# Side-chain swaps in a minibinder directed at NrdH-redoxin

The site considered here, on NrdH-redoxin from Micrococcaceae, posed a problem of mixed chemistry. Aliphatic side chains on a helix and aromatic rings on the neighbouring strands lay among many acidic residues. A binder had to cover the nonpolar surface without stripping water from charges that it could not pair. The starting design was a helical minibinder of 89 residues.

Target sequence: MTINLYTPAEGCVQCNATIRTLDKLGVKYNKFTADPAEDVDGLLGEAIRERAAQGNLGQQFPFVQIFNEEHELTAEWCGNRPDMIATHVQAAL

Starting binder sequence: QNNSSSGEIILIVDVFEKKLEKMRGDPEPQAIVLEYFEKVIKEMEKKTGGKLFSGLSKKQEKKYEKKFRKIKRKRKKLVAKNPNLLKQQ

Computed backbone of the complex, before any changes:
């Protein structure tokens, strides 16, 4: 299982809550910064917003993706979702 | 015919090339950016009637077609490894 977490550089209460929950579960995750200020046009942030809009996921960070051992996407969501963490991370341990 | 569209393709290719280079070693965020690239290119193809590089000089067209092919190759490799990545809900 691969967990990818996309956050702004700073000021994300929901990101911190999500990270705390993942840390309590003892799971490893990859964290990527989707900060518009790090890039000329904030392209990663734009790409995330477009994917989230097309999936009707909302627009709140963090953006989270879960991949299985075959590298297939099994879940994705926006925001702090303890229900999604329980279903797709904790239950898969 | 849309001359503003020829300037747009140069900007699009350059911006995506730069961003993907900065993400070297980070395949998952590259996948998200490459998926977005395909959506942007599809919109450009609609605008230009499938003639993305129309209005460029021969030298610029050759340069930017080469850059475009490199981005498309990177996307093809990623799709082959992660077929569900391009899937919507």
């Amino acid at each position: 299982m691969t967990i990818n977490l996309y956050t702004p550089a700073e000021g994300c209460v929901q990101c911190n809550a999500t990270i705390r929950t993942l840390d309590k579960l003892g799971v490893k995750y990859n964290k990527f910064t989707a900060d518009p200020a790090e890039d000329v046009d904030g392209l990663l942030g734009e790409a995330i917003r477009e994917r989230a809009a097309q999936g009707n996921l909302g627009q709140q960070f963090p953006f989270v993706q879960i991949f299985n051992e075959e590298h297939e996407l099994t879940a994705e969501w926006c925001g702090n979702r303890p229900d999604m963490i329980a279903t797709h991370v904790q239950a898969a341990l | 015919q849309n001359n503003s569209s020829s300037g747009e393709i140069i900007l699009i290719v350059d911006v995506f090339e730069k961003k993907l280079e900065k993400m070297r070693g980070d395949p998952e965020p590259q996948a998200i950016v490459l998926e977005y690239f395909e959506k942007v290119i599809k919109e450009m193809e609609k605008k230009t009637g499938g003639k993305l590089f129309s209005g460029l000089s021969k030298k610029q067209e050759k340069k930017y077609e080469k850059k475009f092919r490199k981005i498309k190759r990177k996307r093809k490799k990623l799709v082959a490894k992660n077929p569900n990545l391009l899937k919507q809900q």

All structures and outcomes below were computed predictions, and none was measured in a laboratory. Each mutant was made from, and compared with, the baseline, meaning the best design up to that point. Swaps always refer to binder residues.

## F16A+K19Q

In the binder's first helix, F16 rested against target L43, while K19 touched target L43 and L44 and formed a salt bridge with target D39. With F16A+K19Q, predicted binding improved, and this mutant became the baseline.

A16 only grazed L43. Q19 gave up the salt bridge but stayed against L43 and hydrogen-bonded to the target backbone at V40 and L44. Elsewhere, binder N84 gained a hydrogen bond to the backbone of target E70, while binder M23 and I32 lost contact with target L44 and I48, respectively. The new bonds may have outweighed these losses, although this comparison could not separate the swaps.

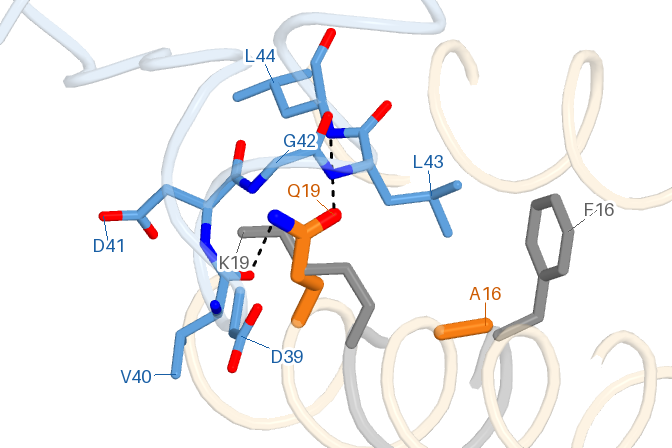
F16A+K19Q beside target residues D39 to L44, with old side chains in gray, new ones in orange and target residues in blue. These views use one predicted model apiece and draw its polar contacts as dashes; the text counts only contacts that most of the models share.

## I32V+N84Y

I32, in the binder's second helix, lay against target Y6, L44 and A47, and binder loop residue N84 touched target E72 alongside its bond to E70. With I32V+N84Y, the modelled hold of the binder on the target loosened greatly. No reliable binding arrangement emerged. Valine offers less nonpolar surface than isoleucine, and tyrosine replaces a small amide with a large ring, so either swap could have been responsible.

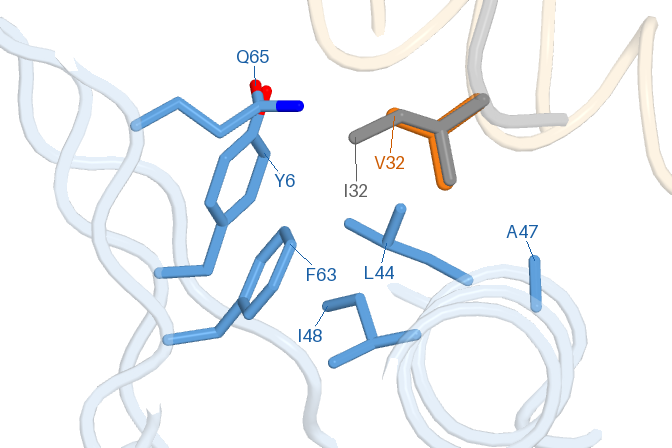
I32V among target Y6, L44, A47, I48, F63 and Q65.

## A16F

This swap returned phenylalanine to position 16, where alanine scarcely reached target L43. The binder bearing A16F was predicted to engage the target more tightly than the baseline did, and it became the new baseline.

The ring again covered L43, probably burying nonpolar surface that a methyl group left exposed. Binder K22, M23 and K39 gained contacts with target E38, L44 and Q54, respectively, although binder Q19 lost its bond to L44 and binder V33 parted from L43. The design now differed from the start only by K19Q, which identified that swap as the useful half of the earlier pair.

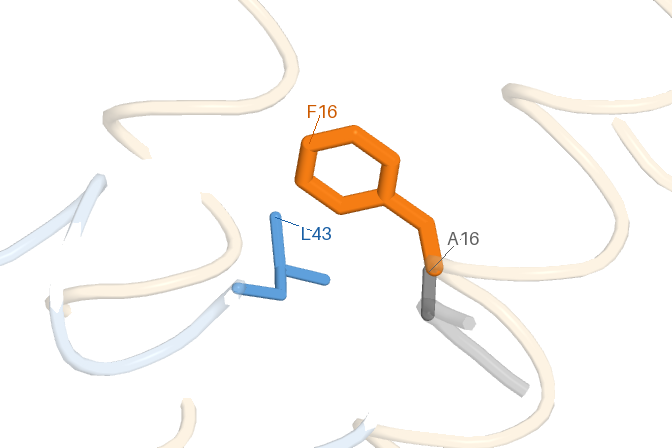
A16F next to target L43.

## D26H

D26, in the loop between the binder's first two helices, leaned on target F32. In the D26H mutant, the binder's computed hold was essentially unchanged, and the swap was not kept. Histidine also met F32, suggesting that this contact did not require a negative charge. Binder K22 lost its contacts with target E38 and V40 at no evident cost.

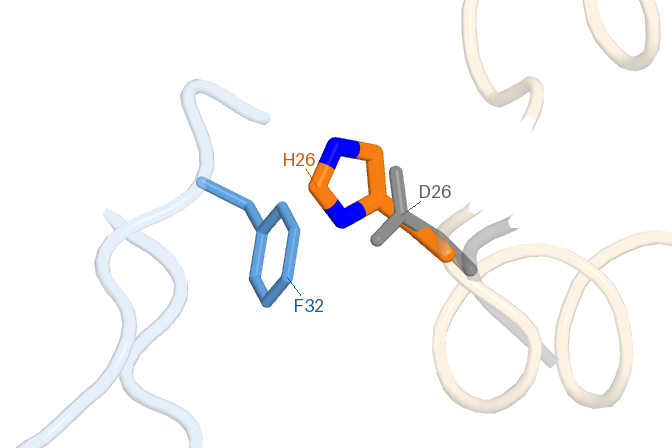
D26H next to target F32.

## E65A

E65, in the binder's third helix, had no consistent partner on the target. Our calculations indicated that E65A was roughly neutral toward complex formation, and the baseline stood. Alanine likewise stayed clear of the target and, being well suited to helices, presumably left the fold undisturbed.

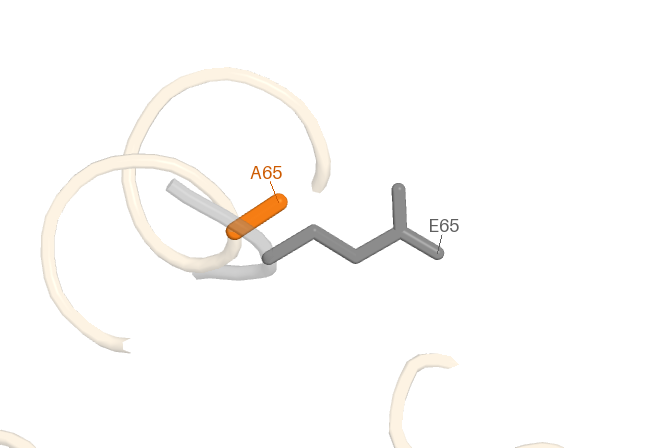
E65A, with no target residue near enough to be drawn.

## V15Y+I32L

Binder V15, in the first helix, touched target L43, while binder I32 sat among target Y6, A47, I48 and F63. With V15Y+I32L, predicted binding weakened, and the pair was dropped.

The binder docked differently. Y15 lay along target L43, E46, A47 and E50 and hydrogen-bonded to E46, whereas L32 made no lasting contact. Binder Y36 occupied that same patch in the baseline, so the new tyrosine may have competed with it, although leucine's different branching could also have contributed.

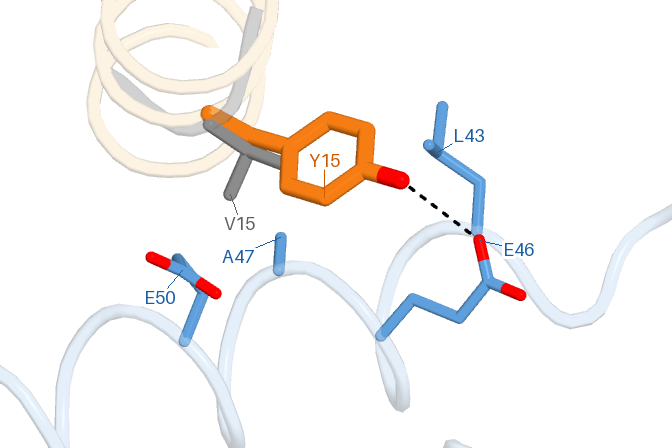
V15Y near target L43, E46, A47 and E50, with the old binder superimposed on the new pose.

## I32A+Y36L

One turn apart on the binder's second helix, I32 met target Y6, A47, I48 and F63, and Y36 covered target L43, E46, A47 and E50. With I32A+Y36L, the predicted hold on the target loosened sharply. The binder could not be placed with confidence. Both replacements were nonpolar but smaller, which suggested that size and shape mattered at one or both positions.

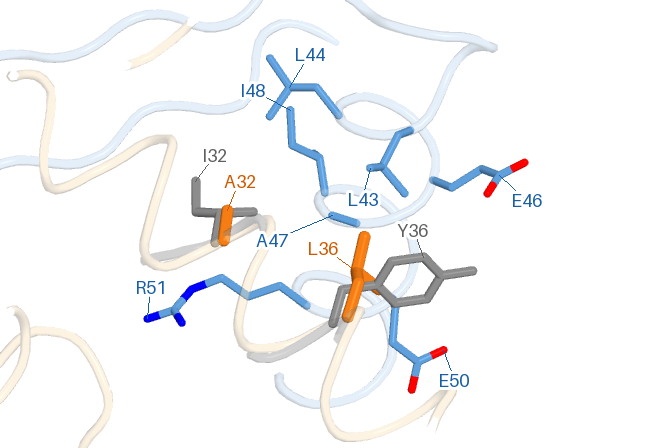
I32A+Y36L near target L43, L44, A47, I48 and E50, with the mutant superimposed on the earlier pose.

## V15Y

Here the valine beside target L43 was exchanged alone, leaving binder I32 intact. The binder bearing V15Y was predicted to engage the target less tightly than the baseline did. It again shifted, and Y15 again spread over target L43, E46, A47 and E50. Tyrosine was therefore sufficient to alter the modelled docking. Its own contacts grew, but apparently at the expense of the interface as a whole.

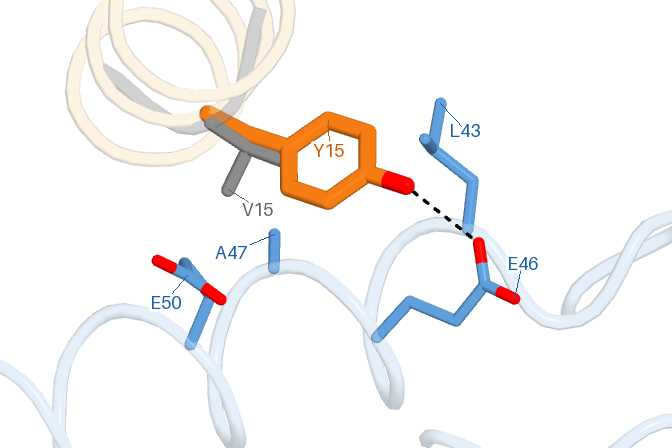
V15Y beside target L43, E46, A47 and E50, with the old binder overlaid on the new pose.

## D26A+Y36R

Binder D26 adjoined target F32, and the ring of binder Y36 spanned target L43, E46, A47 and E50. In the D26A+Y36R mutant, the computed hold was much weaker, and no well-defined complex resulted. Arginine could in principle pair with the two glutamates, but it may have been a poor cover for L43 and A47. The earlier tolerance of histidine at position 26 pointed toward Y36R, without excluding D26A.

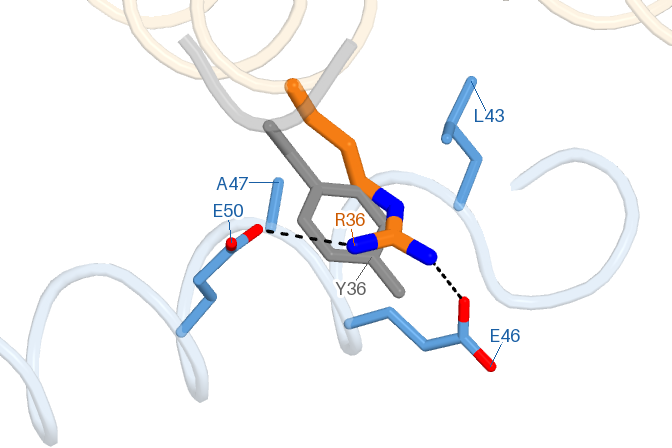
Y36R next to target L43, E46, A47 and E50.

## P29Y

P29, near the start of the binder's second helix, nestled against target Y6 and F32. Our calculations indicated that P29Y strongly disfavored complex formation, leaving the binder's position unresolved. Proline's compact ring sits well against aromatic faces and restrains the backbone, and the bulkier tyrosine probably could not reproduce that fit.

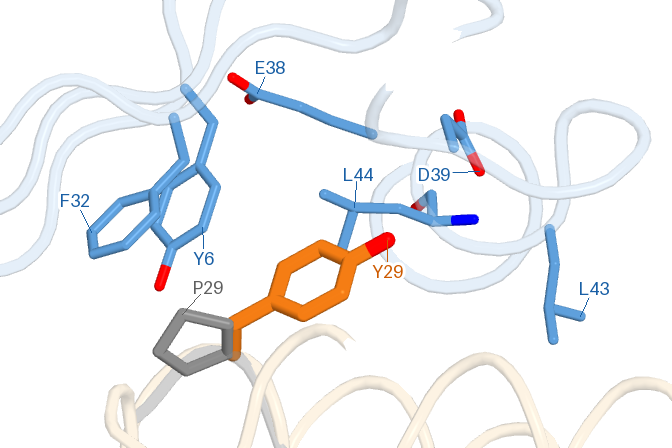
P29Y near target Y6, F32, L43 and L44, with the mutant overlaid on the earlier pose.

## P29A+K39E

Binder P29 contacted target Y6 and F32, while K39, farther along the same helix, touched target Q54 and formed a salt bridge with target E50. With P29A+K39E, predicted binding weakened greatly, and no dependable contacts could be assigned. Alanine would offer the aromatic rings less surface, and glutamate could repel E50, but these effects were not separated.

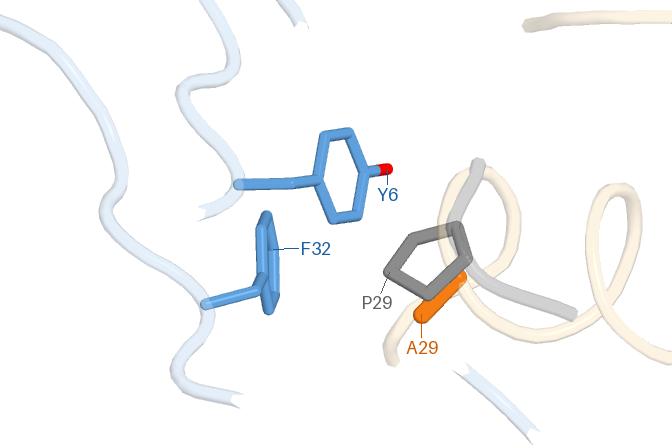
P29A beside target Y6 and F32, with the mutant superimposed on the earlier pose.

## E28Q

E28, at the beginning of the binder's second helix, lay against target F67. With E28Q, the modelled hold on the target loosened. Glutamine kept that contact, while binder K22 parted from target E38. Because D26H had shed the latter contact harmlessly, the contacts did not explain the result. The charge itself may have mattered, since acidic residues often stabilize the amino end of a helix.

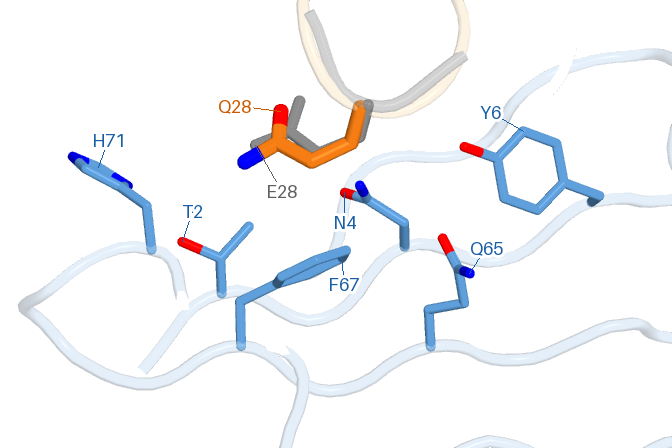
E28Q among target T2, N4, Y6, Q65, F67 and H71.

## P29K

This swap replaced the proline facing target Y6 and F32 with lysine. The binder bearing P29K was predicted to engage the target far less tightly than the baseline did, and it found no convincing placement. A flexible, charged chain had now fared poorly here, as had a large ring, consistent with a need for proline's compactness and rigidity.

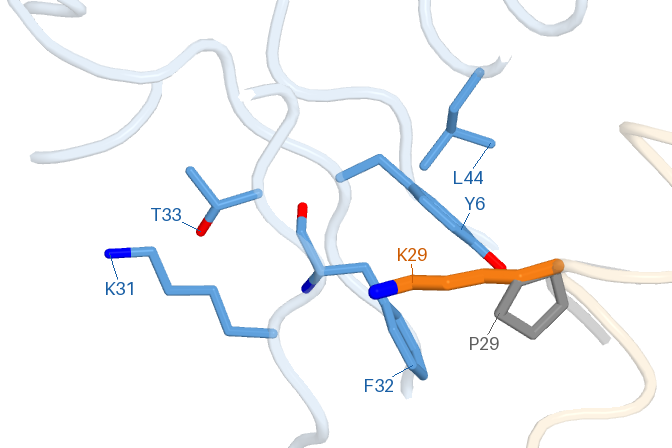
P29K near target Y6, K31, F32, T33 and L44, with the mutant overlaid on the earlier pose.

## K74V

K74, in the binder's third helix, made no persistent contact with the target. In the K74V mutant, the binder's predicted hold was stronger, and this design became the baseline. Valine had no regular partner on the target either, and binder K22 lost contact with target V40, so the contacts offered no explanation. An indirect effect on the binder's fold was one possibility.

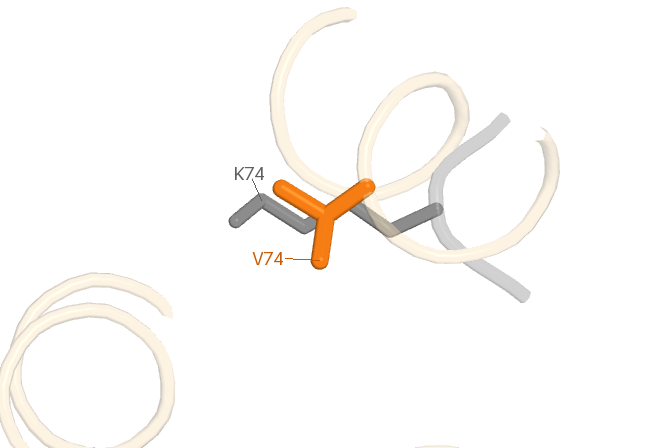
K74V, with no target residue close enough to be shown.

## E28R

In the new baseline, binder E28 touched target F67 and H71 and hydrogen-bonded to the latter. Our calculations indicated that E28R strongly disfavored complex formation.

Arginine retained the F67 contact and a bond to H71, and also reached target T2. Binder K22 regained target V40, but binder N82 lost its hydrogen bond to H71. Removing the charge at position 28 had been costly and reversing it was more so, suggesting an electrostatic preference despite the target's many acidic residues.

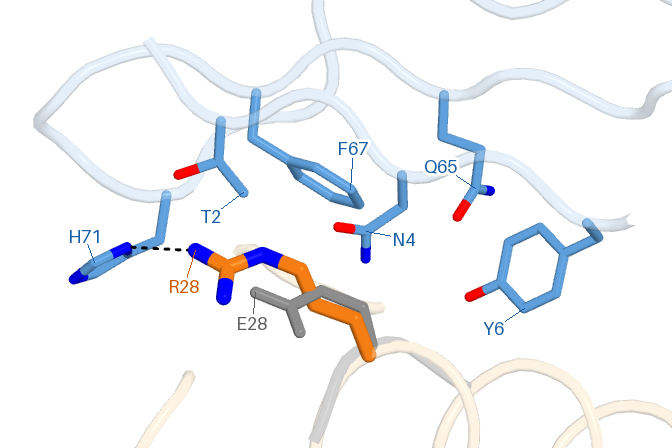
E28R among target T2, N4, Y6, Q65, F67 and H71.

## K18R

K18, in the binder's first helix, rested on target V40. With K18R, predicted binding held roughly steady, and the swap was not retained. Arginine traded that contact for a salt bridge with target D39, and binder K22 gained one with target D41. Surface ion pairs compete with water, which may be why these brought no net benefit.

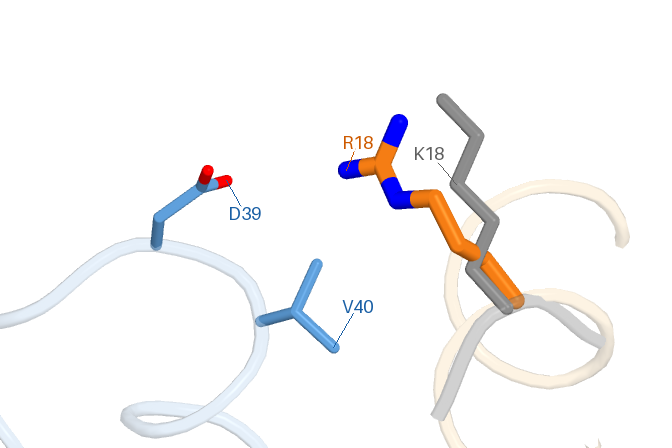
K18R next to target D39 and V40.

## K22R

K22, also in the binder's first helix, hydrogen-bonded to the backbone of target A37. With K22R, the computed hold on the target was about the same, and the baseline stood. Arginine made no sustained contact, implying that the bond contributed little, in keeping with the shifting partners of this lysine.

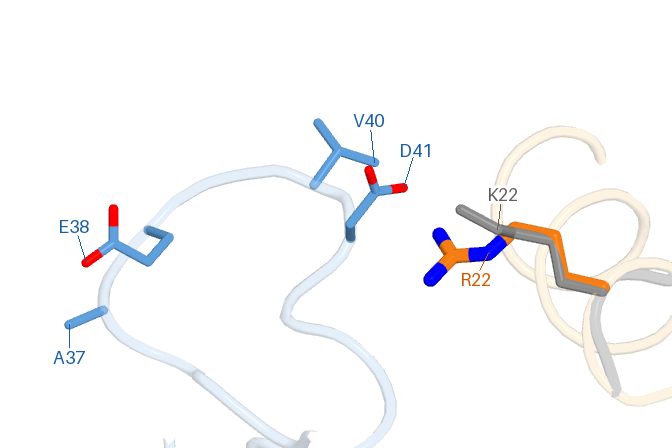
K22R near target A37, E38, V40 and D41.

## P29A+Y36K

Binder P29 abutted target Y6 and F32, while binder Y36 covered target L43, E46, A47 and E50 and hydrogen-bonded to E46. The binder bearing P29A+Y36K was predicted to engage the target much less tightly than the baseline did. No trustworthy complex was obtained. The loss of either ring could have been responsible, and a positive charge at position 36 again failed to compensate.

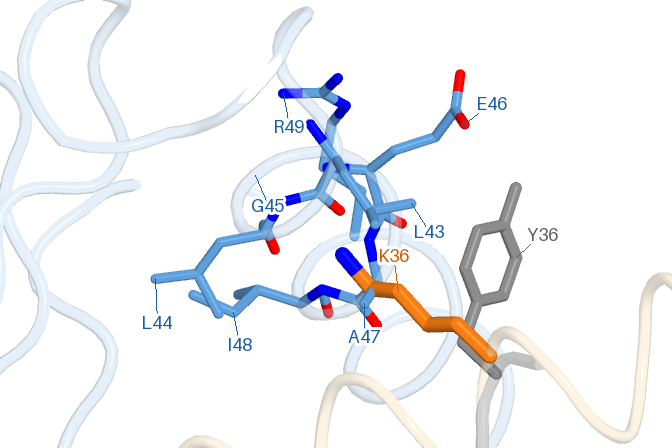
Y36K beside target residues L43 to R49, with the mutant superimposed on the earlier pose.

## K19Q+K74V and the preferences of the site

The best design overall carried K19Q+K74V, with F16 restored. Its interface was modelled with confidence, and its predicted binding was far better than that of the start.

Final binder sequence: QNNSSSGEIILIVDVFEKQLEKMRGDPEPQAIVLEYFEKVIKEMEKKTGGKLFSGLSKKQEKKYEKKFRKIKRVRKKLVAKNPNLLKQQ

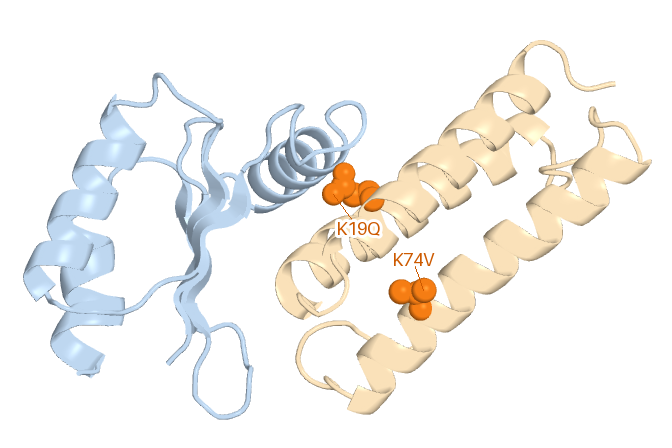
The whole final complex, with the target in pale blue, the binder in pale orange and the K19Q and K74V side chains as orange spheres.

The predictions favored an interface built on the binder's second helix: proline at 29 against target Y6 and F32, isoleucine at 32 against target Y6 and A47, and tyrosine at 36 across target L43, E46, A47 and E50. Support for proline came from single swaps, whereas positions 32 and 36 were changed only in double mutants. At 28, beside target F67 and H71, glutamate was preferred to a neutral or positive side chain. On the first helix, the predictions favored phenylalanine at 16 to cover target L43 and glutamine at 19 to bond with the target backbone at V40. Valine at 74 helped for reasons that remained unclear.

The predictions argued against replacing binder P29, shrinking I32 or removing the ring of Y36, and against a tyrosine at 15, which redirected the docking. Binder positions 18, 22, 26 and 65 tolerated the single swaps tried, and extra salt bridges to the target's acidic loop gained nothing. As modelled, this target favored closely fitted nonpolar side chains and hydrogen bonds to its backbone over added positive charge.